Notebook: nanobody mutations against a uracil-DNA glycosylase-like domain

A tyrosine stands out at this site: a broad aromatic ring in a strand, with a serine and a glycine before it and an isoleucine and an aspartate after it. It belongs to the uracil-DNA glycosylase-like domain-containing protein from Ktedonobacterales, of which the chain used here may be only one domain. The binder was a nanobody. No binding measurement stands behind anything below; the structures and the outcomes alike were computed.

Target sequence: MRILQPKVVLLVGTMAIEAFCGKIKLEDCIGSYIDADGTLFLPLPHPSGVSRWLNDPAHKKLHQRALMLLADWRNRYNL
Starting binder sequence: EVQLVESGGGLVQAGGSLRLSCAASGFTSSIRVTYWYRQAPGKEREWVAAINRHGSTNYADSVKGRFTISRDNSKNTVYLQMNSLKPEDTAVYYCNVLLLDSDGRLRPYWGQGTQVTVSS

Backbone model:
Amino acid sequence: MRILQPKVVLLVGTMAIEAFCGKIKLEDCIGSYIDADGTLFLPLPHPSGVSRWLNDPAHKKLHQRALMLLADWRNRYNL
Amino acid sequence: EVQLVESGGGLVQAGGSLRLSCAASGFTSSIRVTYWYRQAPGKEREWVAAINRHGSTNYADSVKGRFTISRDNSKNTVYLQMNSLKPEDTAVYYCNVLLLDSDGRLRPYWGQGTQVTVSS
Repeated sequence: MRILQPKVVLLVGTMAIEAFCGKIKLEDCIGSYIDADGTLFLPLPHPSGVSRWLNDPAHKKLHQRALMLLADWRNRYNL
Repeated sequence: EVQLVESGGGLVQAGGSLRLSCAASGFTSSIRVTYWYRQAPGKEREWVAAINRHGSTNYADSVKGRFTISRDNSKNTVYLQMNSLKPEDTAVYYCNVLLLDSDGRLRPYWGQGTQVTVSS
């Protein structure tokens, strides 16, 4: 029996996120994830606009939560 | 879990109006976004409108100014008011939600759809 390791996909920026999740504001999806048939999808803000979006302290918490999820998955699944 | 039931579809003449309803039951307090999508015969499903848990709305360009999405939290129901209907609006309309569960997972749920037919 093999231990299953999920695939992780980063949805970077509004266009990638919306192609997968539908029209959604970053504040409603950053810090959460989607599991579709064992693949983990993580919404992240695009690097080109992320500094402006992070001016809001509530958005900093969401972004930190997203990065913590990714770090946890990298450790748990040896990514 | 959440269940979605759409209603309010039917046959209407061009220029007329319909109001669609999407009634949600189950763990509805965790719904982050509710969407309306539509699919015409032989076409790809297309996004129509969205409302998030804070009441912020967005619309596809093709329906902006004619359609209004709204929510009644006391009934766990989202509406799509469709005015100035055109034959091009003929489609099956689907309600879709993204629900946030306790471990941070967003989960999509779909209704069965309701037929809207606009005659010229």

Residues are numbered sequentially along each chain. The tyrosine is target Tyr33. Around it the site offered two acids, Asp28 and Asp35, greasy surface at Ile24, Ile34 and Leu69, and the basic residues Lys23 and Lys25. In the starting design, CDR3 of the binder ran along Tyr33 through backbone hydrogen bonds from Gly104 and Leu106, while CDR1, CDR2 and framework Trp47 covered the stretch from Cys21 to Asp28. This design was the first parent.

Trial 1. The mutation was tyrosine in place of Arg105, in CDR3. The arginine packed against target Tyr33 and Asp35, and its side chain hydrogen-bonded to the backbone of Asp35. With tyrosine introduced, the predicted affinity of the binder for the target fell sharply, and the parent was kept. The model gave no reliable placement for the new residue. A likely reason is the loss of a positive charge beside an acid.

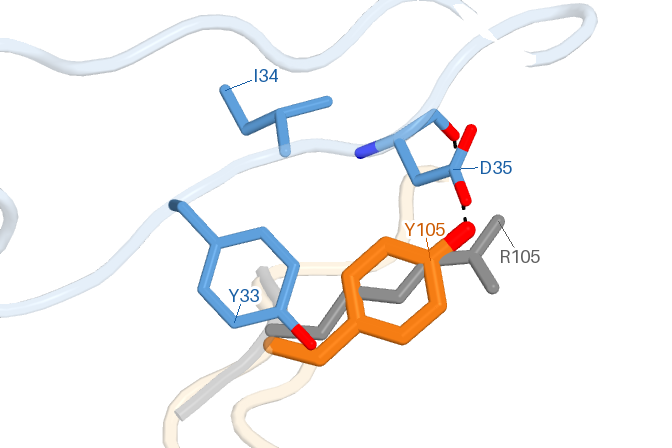
Tyrosine in place of binder Arg105 near target Tyr33, Ile34 and Asp35, with the old side chain in gray, the new one in orange and the target's residues in blue. Only one of the repeated predictions is pictured each time, with dashes for its possible hydrogen bonds; the discussion ignores those that don't recur across predictions.

Trial 2. Three mutations came together: lysine in place of Val33 (CDR1), glycine in place of Arg105 and glutamine in place of Arg107 (both CDR3). Val33 packed on target Ile24, Arg105 held Tyr33 and Asp35 as before, and Arg107 had no steady contact. With the trio, the binder was predicted to rank far below the parent, which stayed in place. No trustworthy pose emerged, so the loss cannot be assigned to one change. Glycine did, however, remove the whole arginine side chain.

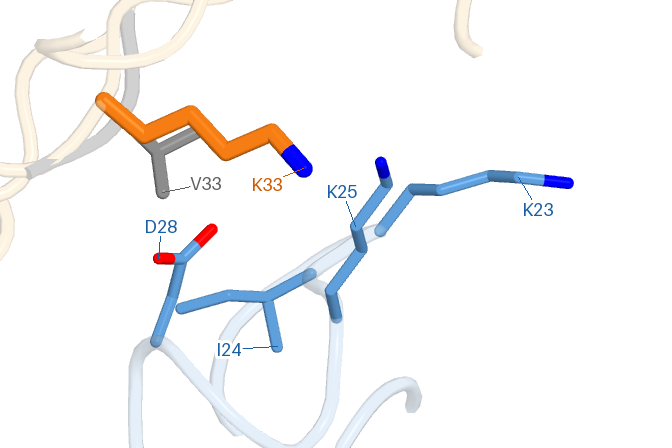
Lysine in place of binder Val33, with target Lys23, Ile24, Lys25 and Asp28.

Trial 3. Phenylalanine took the place of Tyr35, in CDR1. The tyrosine side chain hydrogen-bonded to the backbone of target Cys21 and Lys23 and packed on Gly22 and Lys23. For this mutation the predicted binding verdict was favorable, and the design became the new parent. Phe35 packed on Gly22 and Ile24. Elsewhere, binder Arg32 gained packing on Asp28 and a hydrogen bond to its backbone, and Arg105 exchanged its hydrogen bond to the Asp35 backbone for a salt bridge with that residue. The less polar ring probably suited Ile24, though the shifts elsewhere may have mattered as much.

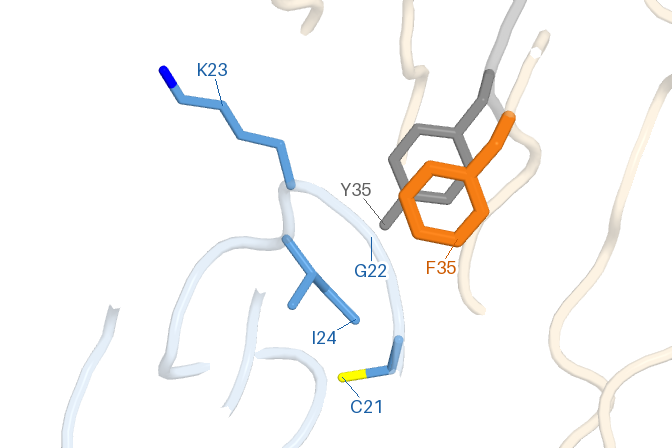
Phenylalanine in place of binder Tyr35, with target Cys21, Gly22, Lys23 and Ile24.

Trial 4. Serine replaced Leu106, in CDR3. The leucine packed on target Cys29, Ser32 and Ile34, while its backbone hydrogen-bonded with Tyr33 and Asp35. With serine introduced, predicted affinity fell by a wide margin, and the parent was unchanged. The new residue could not be placed with confidence. Serine is small and polar, so it probably gave up the greasy contact that leucine made.

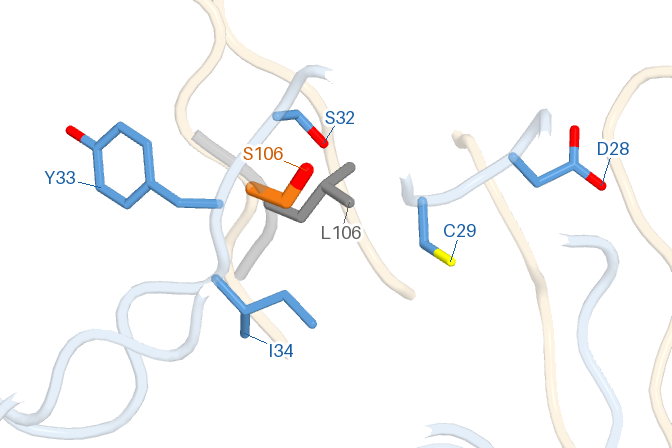
Serine in place of binder Leu106, with target Asp28, Cys29, Ser32, Tyr33 and Ile34.

Trial 5. Methionine replaced Arg105, which now packed on target Tyr33 and Asp35 and formed a salt bridge with Asp35. The mutant was predicted to rank far below the parent, which was retained. Again the modelled complex was too uncertain to read contacts from. Methionine is long but uncharged, which suggests that length alone did not satisfy the position next to Asp35.

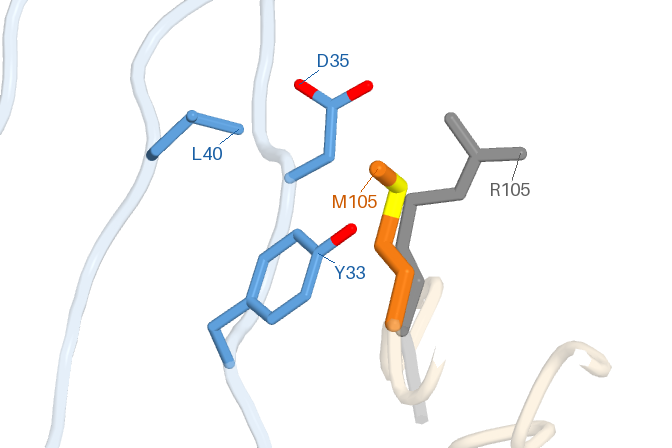
Methionine in place of binder Arg105, with target Tyr33, Asp35 and Leu40.

Trial 6. Threonine replaced Gly104, in CDR3. The glycine met target Tyr33 through backbone hydrogen bonding alone. Looking at this mutation, the predicted binding verdict was favorable, and the threonine design became the parent. Thr104 kept the backbone pairing and added side-chain packing on Tyr33. That extra contact, which glycine has no side chain to make, is the likely reason.

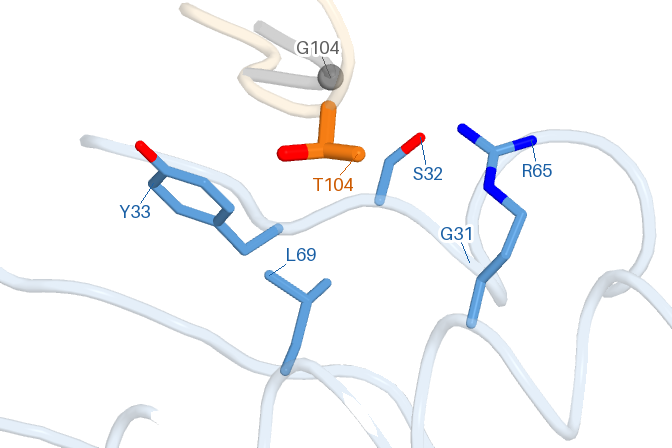
Threonine in place of binder Gly104, with target Gly31, Ser32, Tyr33, Arg65 and Leu69.

Trial 7. Proline replaced Leu98, near the start of CDR3. The leucine only grazed target Ile24 and Ile34. With proline introduced, the predicted affinity dropped heavily, and the parent stood. No dependable pose was obtained. Such slight contacts do not account for so large a loss; proline's rigid backbone may have disturbed the loop, but that remains a guess.

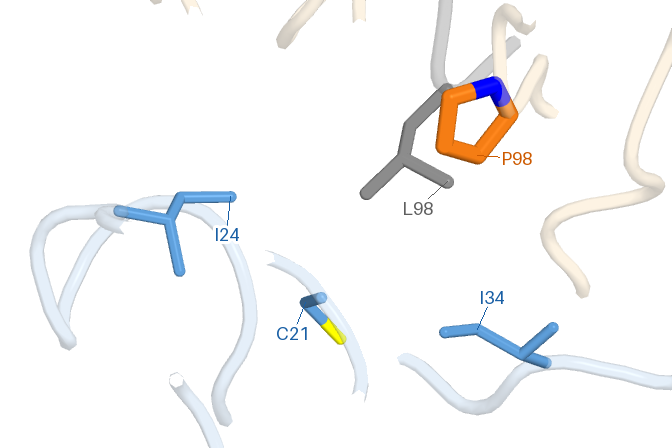
Proline in place of binder Leu98, with target Cys21, Ile24 and Ile34.

Trial 8. Aspartate replaced Ser29, in CDR1, a residue with no steady contact with the target. The mutant was predicted to rank alongside the parent, which was not replaced. Asp29 made no steady contact either, in keeping with a position outside the interface.

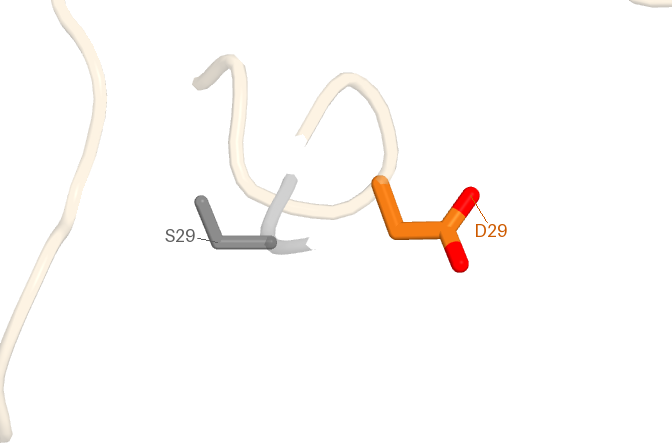
Aspartate in place of binder Ser29, with the old binder laid onto the new pose and no target residue close enough to be drawn.

Trial 9. Three mutations were combined: lysine in place of Val33, leucine in place of Thr104 and threonine in place of Leu106. Val33 packed on target Ile24 and Asp28; Thr104 packed on Tyr33 and paired with its backbone; Leu106 packed on Ser32 and Ile34 and paired with the backbone of Tyr33 and Asp35. The predicted verdict was strongly unfavorable, and the parent remained. The model reached no firm arrangement. The trial does not separate the three, though two of them put more polar side chains where greasy ones had packed.

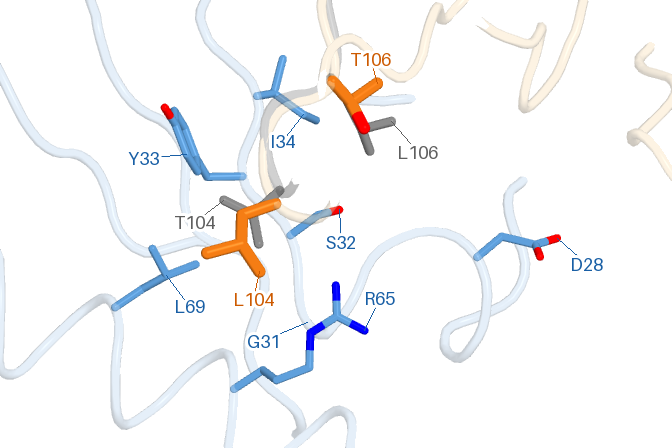
Threonine in place of binder Leu106 and leucine in place of Thr104, with target Asp28, Gly31, Ser32, Tyr33, Ile34, Arg65 and Leu69.

Trial 10. Tyrosine in place of Arg105 was tried again, now in the improved parent, where the arginine packed on target Tyr33 and Asp35 and bridged to Asp35. Predicted affinity again fell steeply, and the parent was kept. This time the pose was clear: Tyr105 packed on the same two residues and hydrogen-bonded to Asp35, while Val33 lost its packing on Asp28. A neutral hydrogen bond was probably a poor substitute for the salt bridge.

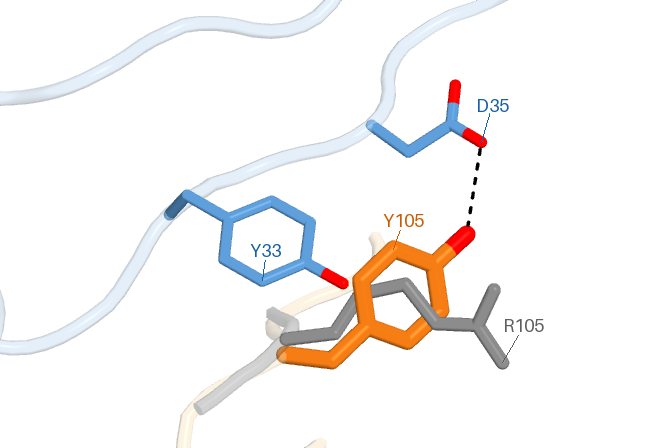
Tyrosine in place of binder Arg105 in the later parent, with target Tyr33 and Asp35.

Trial 11. The mutations were leucine in place of Phe35, leucine in place of Asp101 and isoleucine in place of Thr104. Phe35 lightly touched target Cys21, Lys23 and Ile24; Asp101 had no steady contact; Thr104 packed on Tyr33 and paired with its backbone. The combined design was predicted to rank above the parent and replaced it. Leu35 still made only light contact, with Cys21 and Ile24, and Leu101 made none that was steady. Ile104 kept its earlier contacts and also packed on Leu69. That added greasy contact may have helped, but the three changes were not separated.

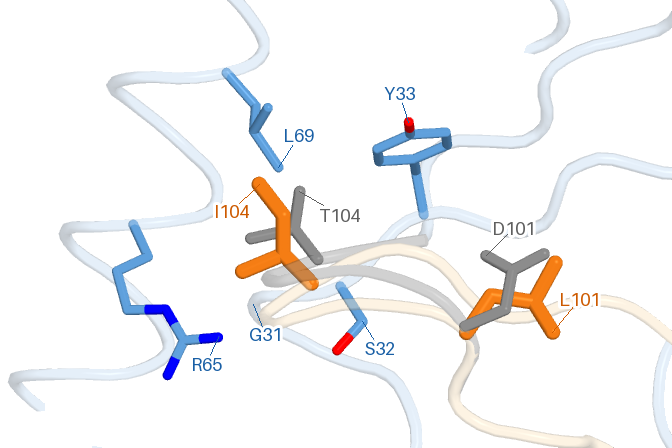
Isoleucine in place of binder Thr104 and leucine in place of Asp101, with target Gly31, Ser32, Tyr33, Arg65 and Leu69.

Trial 12. Valine replaced Ile104, which packed on target Tyr33 and Leu69 and paired with the Tyr33 backbone. The predicted verdict was neutral, and the parent was left as it was. Val104 kept every one of those contacts. The two side chains are similar in shape and greasiness, which probably explains the tie.

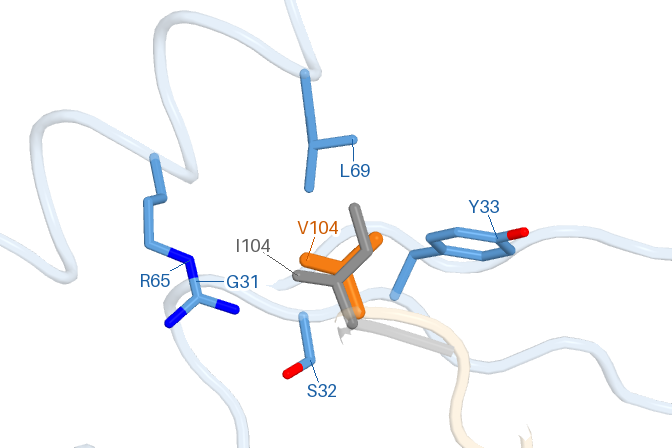
Valine in place of binder Ile104, with target Gly31, Ser32, Tyr33, Arg65 and Leu69.

Trial 13. Lysine replaced Arg53 (CDR2), arginine replaced Leu106 and alanine replaced Pro108 (both CDR3). Arg53 formed a salt bridge with target Asp28, Leu106 packed on Ser32 and Ile34 and paired with the backbone of Tyr33 and Asp35, and Pro108 packed on Ile34 and Ala36. With all three introduced, predicted affinity fell greatly, and the parent held its place. No confident contacts could be read. A charged side chain at 106 is a plausible contributor, given its greasy surroundings, but the blame is shared.

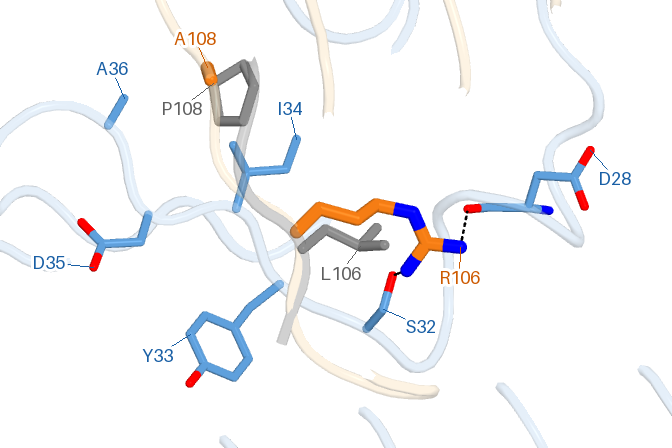
Arginine in place of binder Leu106 and alanine in place of Pro108, with target Asp28, Ser32, Tyr33, Ile34, Asp35 and Ala36.

Trial 14. Leucine replaced Asn52, in CDR2. The asparagine packed on target Asp28 and hydrogen-bonded to it. The mutant was predicted to rank far below the parent, which was retained. The modelled pose was not reliable. Leucine's side chain cannot hydrogen-bond, so an unanswered acid is the likely cost.

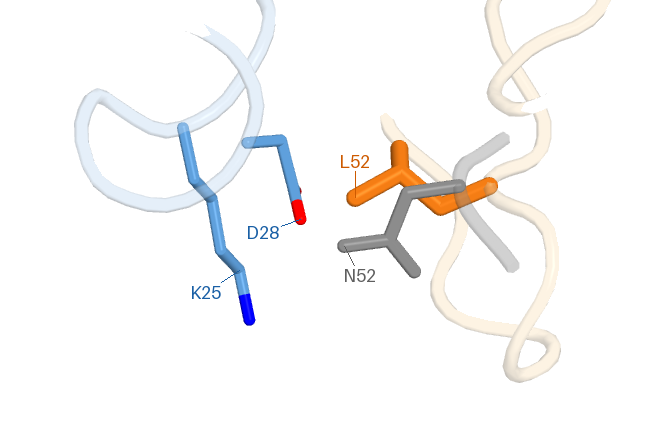
Leucine in place of binder Asn52, with target Lys25 and Asp28.

Trial 15. Asparagine replaced Arg53, tyrosine replaced Asn58 (both CDR2) and histidine replaced Arg107 (CDR3). Arg53 bridged to target Asp28, Arg107 bridged to Asp35, and Asn58 packed on Lys23 and hydrogen-bonded to its backbone. The predicted verdict was strongly unfavorable, and the parent was unchanged. The new residues had no settled positions. Weakened charge pairing with the two acids may have contributed, but the larger side chain at 58 cannot be ruled out.

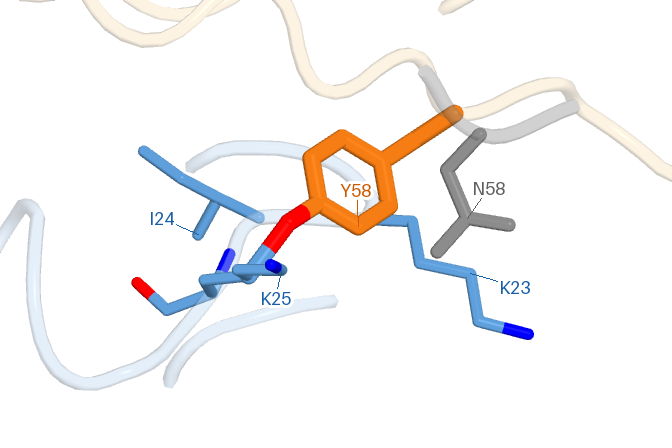
Tyrosine in place of binder Asn58, with target Lys23, Ile24 and Lys25.

Trial 16. Lysine replaced Leu35, tryptophan replaced Arg53 and serine replaced Arg107. Leu35 lightly touched target Cys21 and Ile24, while the two arginines bridged to Asp28 and Asp35. Predicted affinity fell, though less drastically than in many earlier trials, and the parent stayed. Lys35 packed on Cys21 and Ile24 and hydrogen-bonded to the Cys21 backbone; Trp53 only brushed Asp28; Ser107 hydrogen-bonded to the Asp35 backbone. Leu106 gained packing on Cys29, and Asn58 lost its hydrogen bond to Lys23. The loss of two salt bridges probably outweighed the gains.

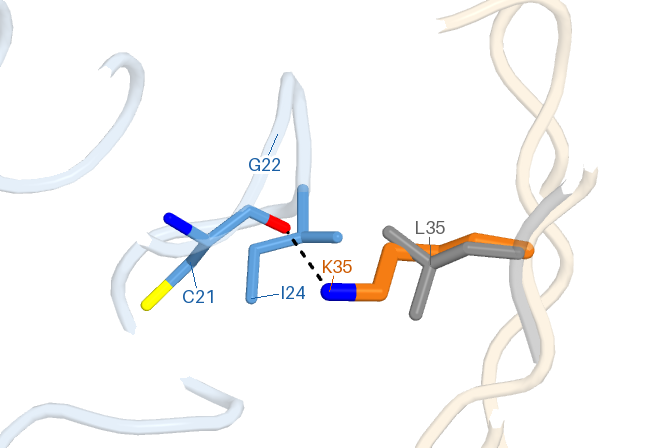
Lysine in place of binder Leu35, with target Cys21, Gly22 and Ile24.

Trial 17. Glutamine replaced Arg32 (CDR1), tryptophan replaced Ser56 (CDR2) and lysine replaced Arg107. Arg32 packed on target Asp28 and hydrogen-bonded to its backbone, Ser56 packed on Lys25, and Arg107 bridged to Asp35. The combination was predicted to rank alongside the parent, which was not replaced. Gln32 preserved both contacts, Trp56 packed on Ile24 and Lys25, and Lys107 only skimmed Asp35. Leu106 gained packing on Cys29, while Arg53 lost its bridge to Asp28 and Ile104 its packing on Leu69. Gains and losses may have offset one another.

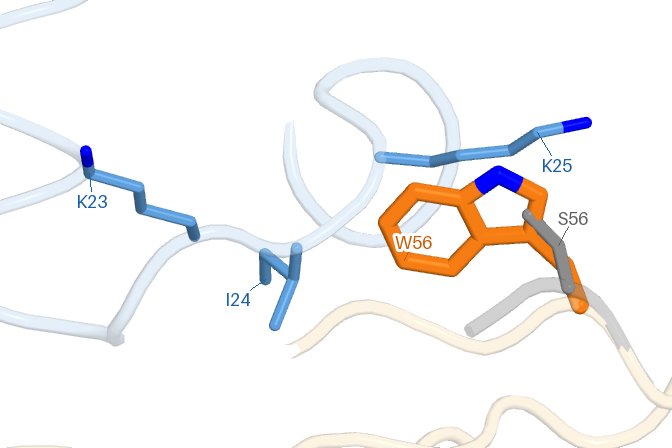
Tryptophan in place of binder Ser56, with target Lys23, Ile24 and Lys25.

Trial 18. Glutamate replaced Ser56, tryptophan replaced Asn58 and phenylalanine replaced Leu98. Ser56 packed on target Lys25, Asn58 packed on Lys23 and hydrogen-bonded to its backbone, and Leu98 lightly touched Ile24. The predicted verdict was strongly unfavorable, and the parent was kept. Glu56 bridged to Lys25 but sat near the like-charged Glu27; Trp58 packed on Lys25; Phe98 packed on Cys21 and Ile34. Leu106 gained packing on Cys29, but Val33 lost Asp28, Trp47 lost Gly22 and Asn52 lost its hydrogen bond to Asp28. The new contacts probably came at the expense of established ones.

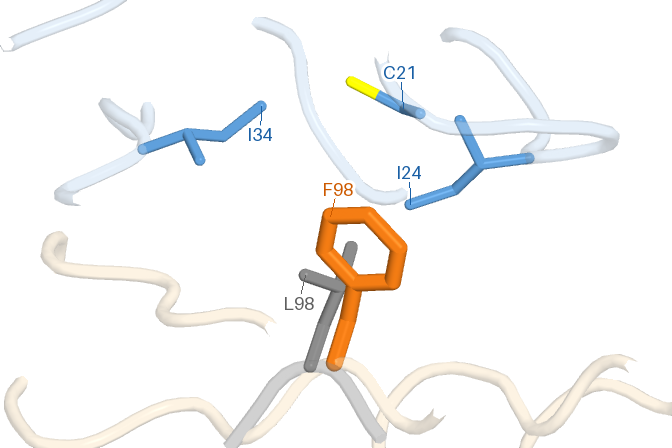
Phenylalanine in place of binder Leu98, with target Cys21, Ile24 and Ile34.

The overall best was the design from trial 11, predicted to rank far above the start. It differed from the start by leucine at 35, leucine at 101 and isoleucine at 104.

Final binder sequence: EVQLVESGGGLVQAGGSLRLSCAASGFTSSIRVTLWYRQAPGKEREWVAAINRHGSTNYADSVKGRFTISRDNSKNTVYLQMNSLKPEDTAVYYCNVLLLLSDIRLRPYWGQGTQVTVSS

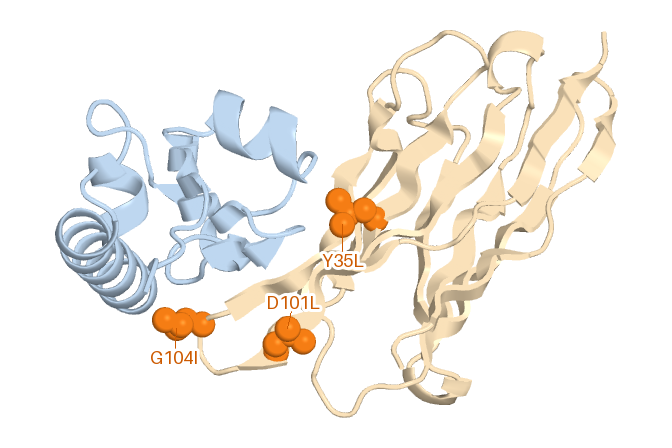
The whole final complex, with the target in pale blue, the binder in pale orange and the side chains that differ from the start as orange spheres.

What this target wants, as far as the predictions go, is a CDR3 that pairs with the Tyr33 strand and a CDR1 and CDR2 that answer Asp28. The clearest demand was at binder position 105: arginine was favored beside Tyr33 and Asp35, and tyrosine and methionine each failed there alone. Position 52 favored asparagine facing Asp28 over leucine. Position 106 favored leucine: serine failed alone, and threonine and arginine appeared only in losing combinations.

At 104, the predictions favored a side chain over none, with threonine better than glycine and valine equal to isoleucine; leucine was tried only within a losing group. At 35, phenylalanine beat tyrosine, and leucine belonged to a winning group, so a hydrogen-bonding side chain was not required. Proline at 98 is best avoided.

Other lessons are looser. Lysine at 33 and larger aromatics at 58 occurred only in losing groups. Arginines at 53 and 107 could pair with Asp28 and Asp35, yet one combination held level without either bridge, so those contacts look useful rather than proven essential. The predictions favor keeping the central contacts of 52, 105 and 106 intact while adding modest greasy packing around Tyr33 and Leu69.